Substitutions in a minibinder against AlgA

The starting design is a 78-residue minibinder that lays its first and third helices across a surface of beta strands on its target, the alginate biosynthesis protein AlgA from Comamonadaceae. Everything said here about structures and outcomes is computed, not measured.

Target sequence: MRPWGWYETVSEVTGNKIKRIQVAPGQQLSLQKHSQRAEHWVVTKGTARITLGDKEFDLTPGQHCDIAMGQVHRLANQSDETVEIVEVQFGSYLGEDDIVRLEDHYGRV

Starting design: GEEEAEEERRRFLERLTQLVVEAIRRRRRGERMSRRQRIELARLVARYRRMRRRGLFSERLARVVRVLLGVLRRPVRQ

Structure prediction before any mutation:
């Protein structure tokens, strides 16, 4: 159960995984990083608020950003509408346990 | 200029990712891509090739596009 929304795995093959992620209005994922994968995000719906390192910015549909291995990031939705991205992962290990949560709106550590 | 190139990338990525999402929704219902979707895919592949020849994609972004196209081009075993 995810308090912020949901995701689904669209494709998973050796070396890359694709997820579709939706964030409900006013919600956000934890600030996090991954040690064994890089990610690329493409916005498909709404205006996504992105944290990437010490910067924050908005992306709209078709806009995209790259998340390097080890780079701190967060996806947030500060609007009244659903936000959706397609996330493409690249790496030697793509298990869901490759995560370090640095700040969690919902109390997870 | 670079502003125009970024807009071309944005429009391309928007349409490609929308098509991926739509096609996956159909696949989950046991449905193949519709004729309209296949025509759109062909147009997107041609556009990708032209944009790539013009140098509009970084190595990372080209890899992202190839992964996304691979989802749509997954062999139909029938």
């Amino acid at each position: 159960m995810r308090p912020w929304g949901w995701y689904e795995t669209v494709s998973e093959v050796t070396g890359n995984k694709i997820k579709r992620i939706q964030v409900a209005p006013g919600q956000q994922l934890s600030l996090q990083k991954h040690s064994q994968r890089a990610e690329h995000w493409v916005v498909t719906k709404g205006t996504a608020r992105i944290t990437l390192g010490d910067k924050e910015f908005d992306l709209t549909p078709g806009q995209h950003c790259d998340i390097a291995m080890g780079q701190v990031h967060r996806l947030a939705n500060q609007s009244d509408e659903t936000v959706e991205i397609v996330e493409v992962q690249f790496g030697s290990y793509l298990g869901e346990d490759d995560i370090v949560r640095l700040e969690d709106h919902y109390g997870r550590v | 200029g670079e502003e125009e190139a970024e807009e071309e990338r944005r429009r391309f990525l928007e349409r490609l990712t929308q098509l991926v999402v739509e096609a996956i929704r159909r696949r989950r219902r046991g449905e193949r891509m519709s004729r309209r979707q296949r025509i759109e895919l062909a147009r997107l592949v041609a556009r990708y090739r032209r944009m790539r020849r013009r140098g509009l994609f970084s190595e990372r972004l080209a890899r992202v596009v190839r992964v996304l196209l691979g989802v749509l081009r997954r062999p139909v075993r029938q």

Helix 1 runs from the target's Pro61 and Gly62, over Val42 and Val86, to its charged Glu8 and Arg20. Helix 3 covers the target's Asp66, His40, Phe90, Val88 and Ile18. Each mutant is made from, and compared with, the best design so far, called the parent.

1. What does R60Y, an aromatic ring in place of a positive charge on helix 3, do to the design? Result: the predicted effect is strongly negative, and the parent stays. Binder Arg60 forms a salt bridge with target Asp66 and rests against Phe90. Tyrosine cannot supply that charge, which may be the cause, but the mutant cannot be placed reliably on the target, so its contacts are unknown.

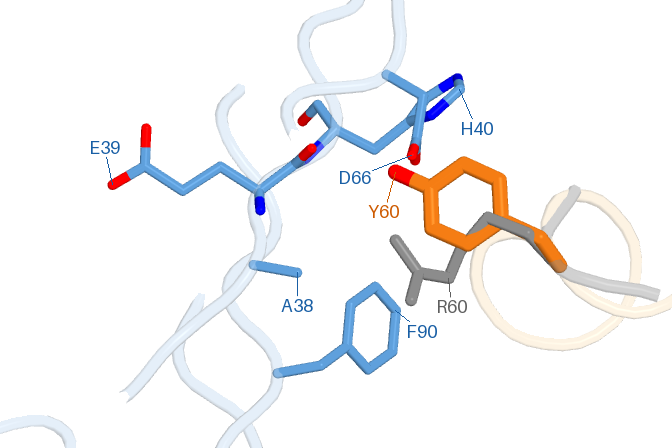
R60Y overlaid on the parent's pose, with the old side chain gray, the new one orange, and target residues including His40, Asp66 and Phe90 blue. Dashes in these pictures mark polar contacts in a single prediction; the text counts only contacts that most of the models share.

2. Does E14D, which shortens an acidic side chain on helix 1, make a difference? Result: the mutant is inferior by the score and is dropped. Binder Glu14 lies against target Pro61 and Gly62, whereas aspartate reaches only Gly62. A new hydrogen bond from binder Gln18 to the backbone of target Thr44 apparently does not make up for the lost reach.

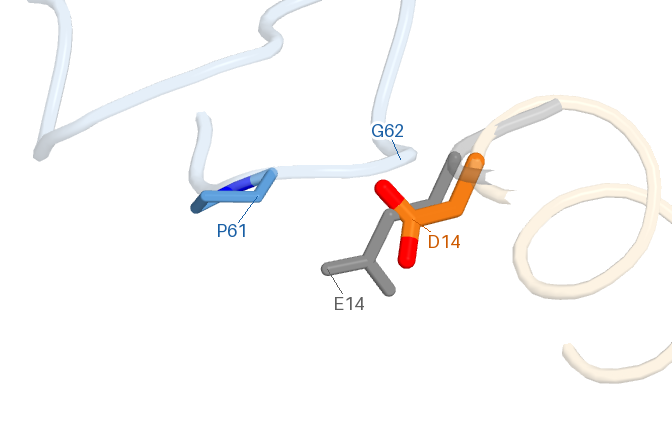
E14D beside target Pro61 and Gly62.

3. How do E14L on helix 1 and V71F on helix 3 fare together? Result: the predicted effect is strongly positive, and this mutant becomes the parent. Binder Leu14 keeps target Pro61 and trades Gly62 for Thr44. Binder Val71 only grazes the surface, while Phe71 lies against target Ser11, Glu12, Val13, Asn16 and Ile18. Both substitutions plausibly bury more nonpolar surface, and the credit cannot be divided between them.

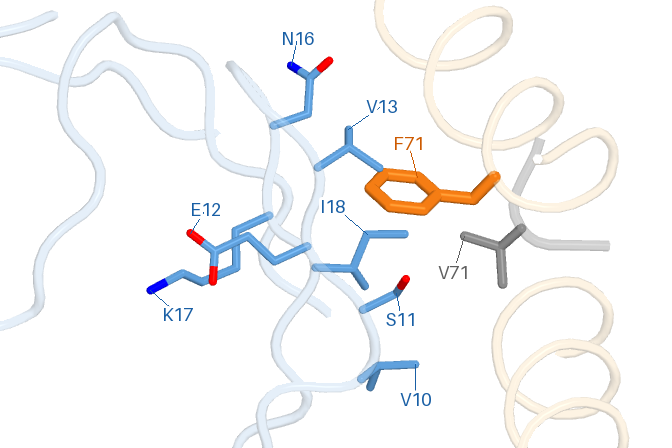
V71F among target Ser11, Glu12, Val13, Asn16 and Ile18.

4. What follows from L14F with R25Q, both on helix 1? Result: this mutant is far inferior by the score, so the parent stands. Binder Phe14 keeps target Thr44 and Pro61 and adds Gly62, but neighbouring binder Leu13 loses target Val42. Gln25 removes a positive charge near target Arg20, yet gives up the parent's salt bridge to Glu8 and hardly engages either residue. The ring's bulk, the missing bridge or both could be responsible.

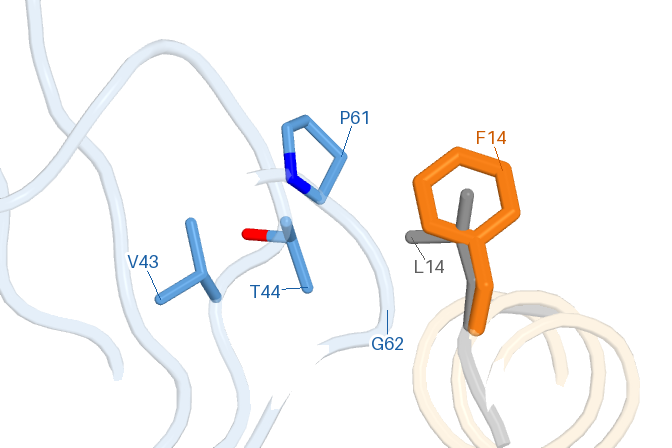
L14F with target Val43, Thr44, Pro61 and Gly62.

5. What if T17S on helix 1 is paired with L61H on helix 3? Result: the predicted effect is strongly negative, and neither is kept. Binder Thr17 touches target Val42 and Val86, while serine, lacking the methyl group, holds only Val86. Binder His61 stays against target His64, as leucine does, and adds a hydrogen bond to it. The loss of nonpolar surface at one or both positions may outweigh that bond.

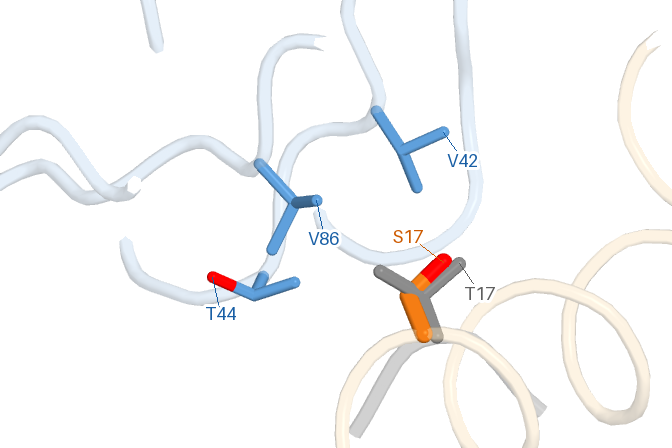
T17S facing target Val42, Thr44 and Val86.

6. How does the design respond to R10M and R63M, one on each contacting helix? Result: it is inferior by the score, and both arginines stay. Binder Met10 still meets target Gly62 and Gln63 but loses arginine's hydrogen bond to the Pro61 backbone. Binder Met63 preserves the contact with target Phe90. The hydrogen bond is the visible loss, although removing positive charge at either site could also matter.

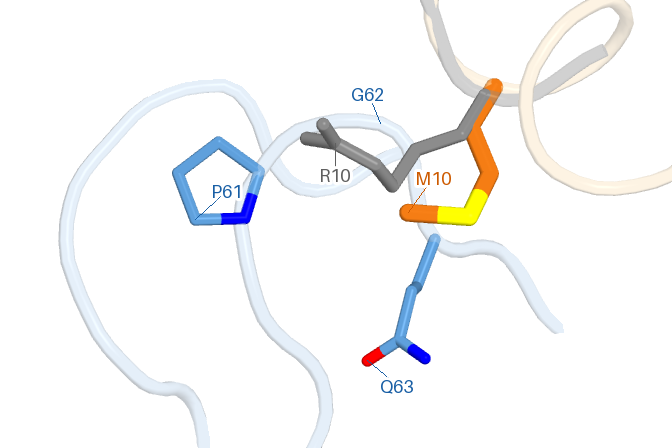
R10M next to target Pro61, Gly62 and Gln63.

7. What comes of L14T and V21I, both on helix 1? Result: the predicted effect is strongly negative, leaving the parent in place. Binder Thr14 loses leucine's contact with target Thr44 and only brushes Pro61 and Gly62. Binder Val21 sits on target Val10 and Val86, but isoleucine, though larger, finds no lasting partner. Helix 1 seems to fit less closely at both sites.

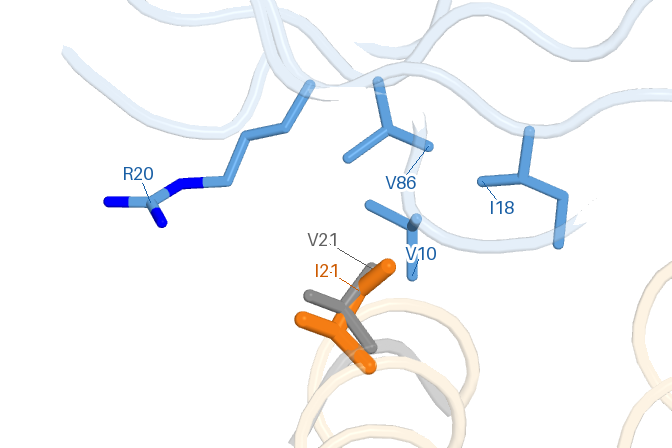
V21I with target Val10, Ile18, Arg20 and Val86.

8. What is the effect of V20Y, which puts an aromatic ring on helix 1? Result: the mutant is inferior by the score and is set aside. Binder Val20 scarcely reaches target Ile18, whereas tyrosine contacts Val10, Ile18 and Val86. However, binder Leu13, Leu14 and Val21 lose target Val42, Thr44 and Val10, respectively. Although other contacts form, the ring may make room for itself at its neighbours' expense.

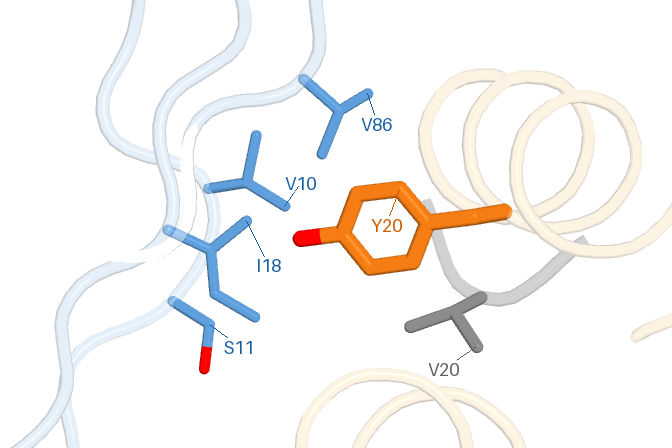
V20Y with target Val10, Ser11, Ile18 and Val86.

9. How does L14F do in the company of F71E, an acid on helix 3? Result: the predicted effect is negative, and the parent is retained. Binder Glu71 hydrogen-bonds to target Ser11 and still touches Ile18, but lacks the ring's contacts with Glu12, Val13 and Asn16. Phe14 again adds target Gly62, while binder Leu13 and Thr17 lose target Val42 and binder Arg10 loses its hydrogen bond. Both Phe14 mutants fall behind, but neither tests that substitution alone.

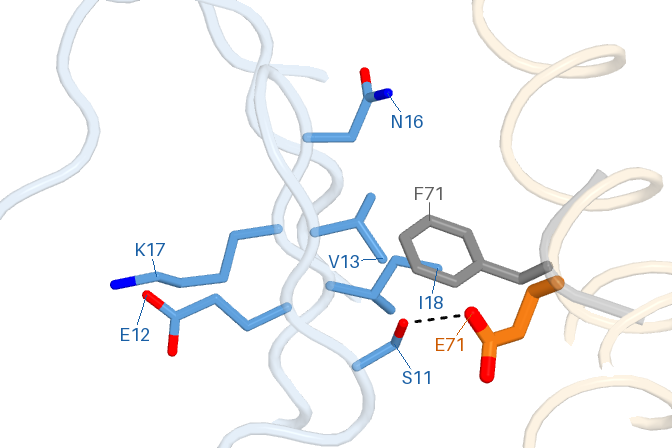
F71E among target Ser11, Glu12, Val13, Asn16 and Ile18.

10. What happens when R25E reverses a charge on helix 1 and L68M alters helix 3? Result: the mutant is superior by the score, and both substitutions pass into the new parent. Binder Arg25 pairs with target Glu8 but sits near the like charge of Arg20, whereas Glu25 forms a salt bridge with Arg20. Binder Met68 only skims the target, including the Val88 that leucine rests on. Turning repulsion into attraction is the likelier explanation, though no mutant isolates it.

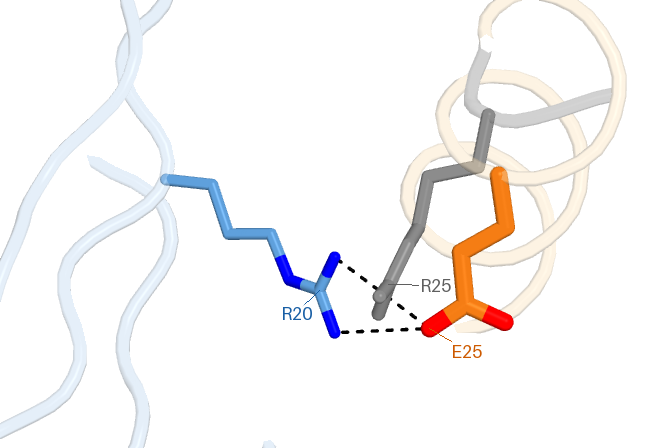
R25E beside target Arg20, with the old binder overlaid on the new pose.

11. Where do L14P on helix 1 and R60M on helix 3 leave the design? Result: it is far inferior by the score, and the parent holds. Binder Pro14 keeps target Gly62 but loses Pro61, and binder Arg10 loses its hydrogen bond there, perhaps because proline distorts the helix. Binder Met60 keeps target Phe90 but gives up Asp66. As with R60Y, a poor outcome accompanies the removal of that charge, though here proline may share the blame.

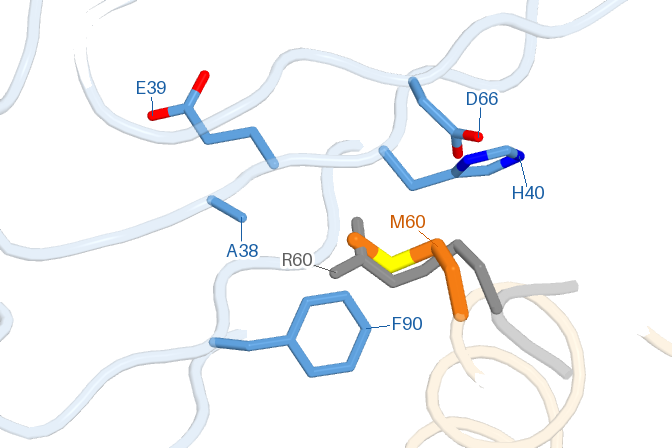
R60M with target His40, Asp66 and Phe90.

12. What does V67W, a larger hydrophobic side chain on helix 3, bring? Result: the predicted effect is strongly negative, so valine remains. Binder Val67 nestles among target Asn16, Ile18, Val88 and Phe90. Tryptophan reaches target Val13 but lets go of Ile18 and Phe90, which suggests that it is too big for the site valine fills.

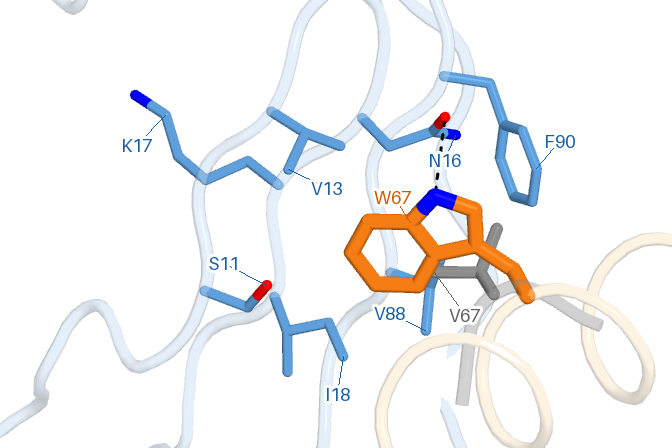
V67W amid target Val13, Asn16, Ile18, Val88 and Phe90.

13. How does V21K, which adds a positive charge to helix 1, compare? Result: by the score it is far inferior, and it is discarded. In this parent, binder Val21 leans on target Arg20. Lysine gains a salt bridge to target Glu84, a hydrogen bond to Thr44 and contact with Val86, but brings its charge close to Arg20. That repulsion, along with the cost of drawing a charge out of water, may exceed the gains.

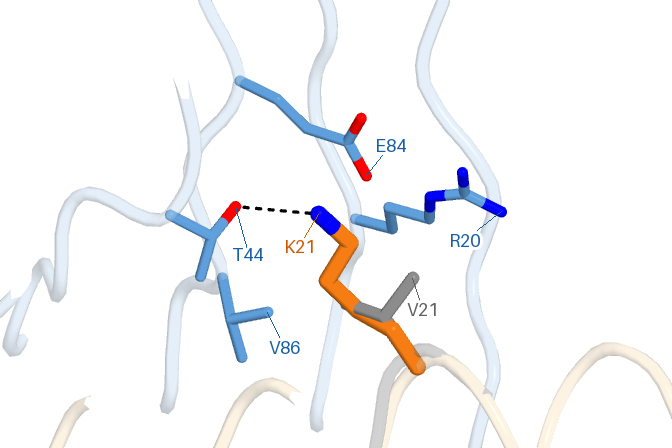
V21K with target Arg20, Thr44, Glu84 and Val86.

14. What about T17V, which swaps a hydroxyl for a methyl group on helix 1? Result: the predicted effect is roughly neutral, and the parent keeps threonine. Both side chains touch target Val42, Thr44 and Val86. Taken with the earlier serine mutant, this suggests that the branched shape matters more here than the hydroxyl.

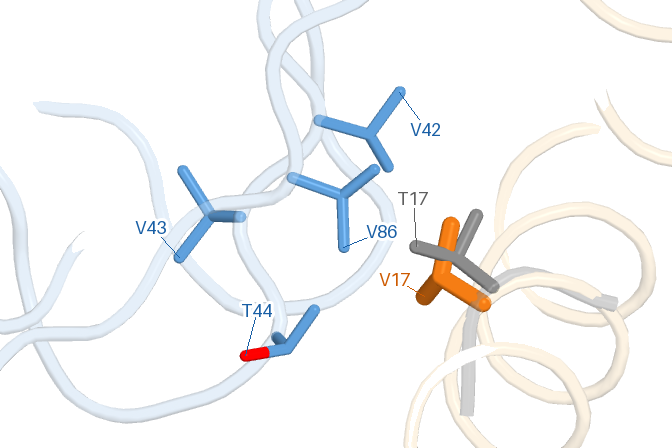
T17V facing target Val42, Thr44 and Val86.

15. What does I24H, a polar ring in place of a nonpolar side chain on helix 1, change? Result: the predicted effect is positive, and the mutant takes over as parent. Binder Ile24 contacts target Val10. Histidine keeps that contact while also lying against target Glu8 and hydrogen-bonding to it. It probably suits this spot because nonpolar and charged surfaces meet here.

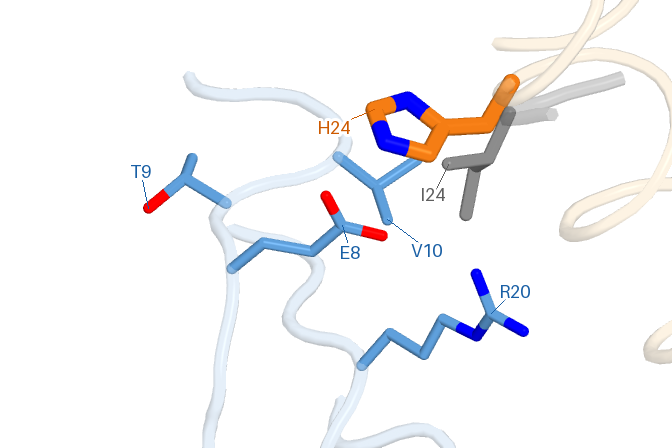
I24H with target Glu8, Thr9, Val10 and Arg20.

16. How do R10Y and V21L, both on helix 1, turn out? Result: the mutant is about level by the score, so the parent is unchanged. Binder Tyr10 keeps target Gly62 and Gln63 and exchanges the hydrogen bond to Pro61 for contact with His64. Binder Leu21 keeps target Arg20 and adds Val86, while binder Glu25 comes near the like charge of target Glu8. These gains and losses may simply cancel.

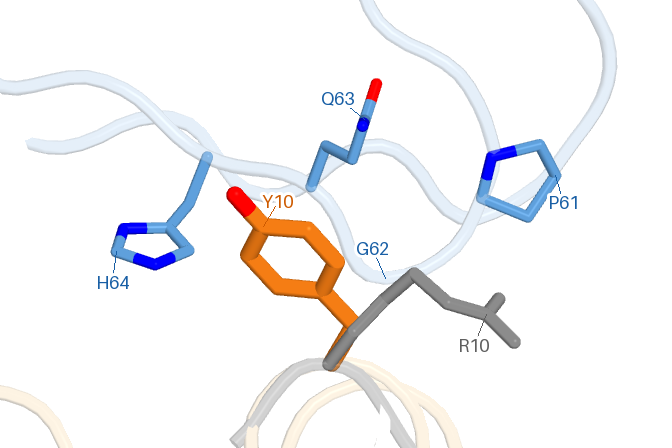
R10Y alongside target Pro61, Gly62, Gln63 and His64.

The best design overall is mutant 15, which carries E14L, I24H, R25E, L68M and V71F. It is far superior to the starting design by the score, and its interface is predicted with confidence.

Final design: GEEEAEEERRRFLLRLTQLVVEAHERRRRGERMSRRQRIELARLVARYRRMRRRGLFSERLARVVRVMLGFLRRPVRQ

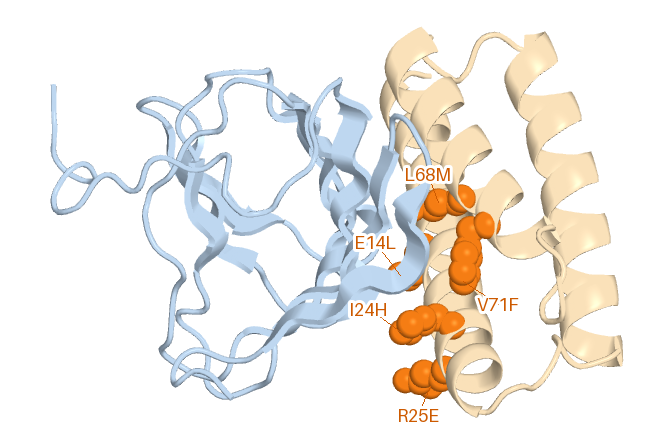
The whole final complex, with the target pale blue, the binder pale orange, and side chains that differ from the start shown as orange spheres.

Along helix 1, the predictions favor moderately sized, largely nonpolar side chains over the target's strands. These are leucine at binder position 14, against target Thr44 and Pro61, threonine or valine at 17, over target Val42 and Val86, and valine at 21, where leucine is tolerated alongside Tyr10. By the target's charges they favor complementary partners, with binder His24 and Arg28 meeting Glu8 and binder Glu25 meeting Arg20. At the other end, binder Arg10 supplies a hydrogen bond to the target's backbone.

On helix 3, they favor arginine at binder position 60 for target Asp66, a compact valine at 67, and phenylalanine at 71 near target Ser11 and Ile18, though the support for Phe71, as for Leu14 and Glu25, comes from paired substitutions. They disfavor large rings at binder positions 20 and 67, lysine at 21 beside target Arg20, and mutants with a short polar residue or proline at 14. An added contact seems to help predicted binding most when it leaves the neighbouring packing intact and keeps like charges apart.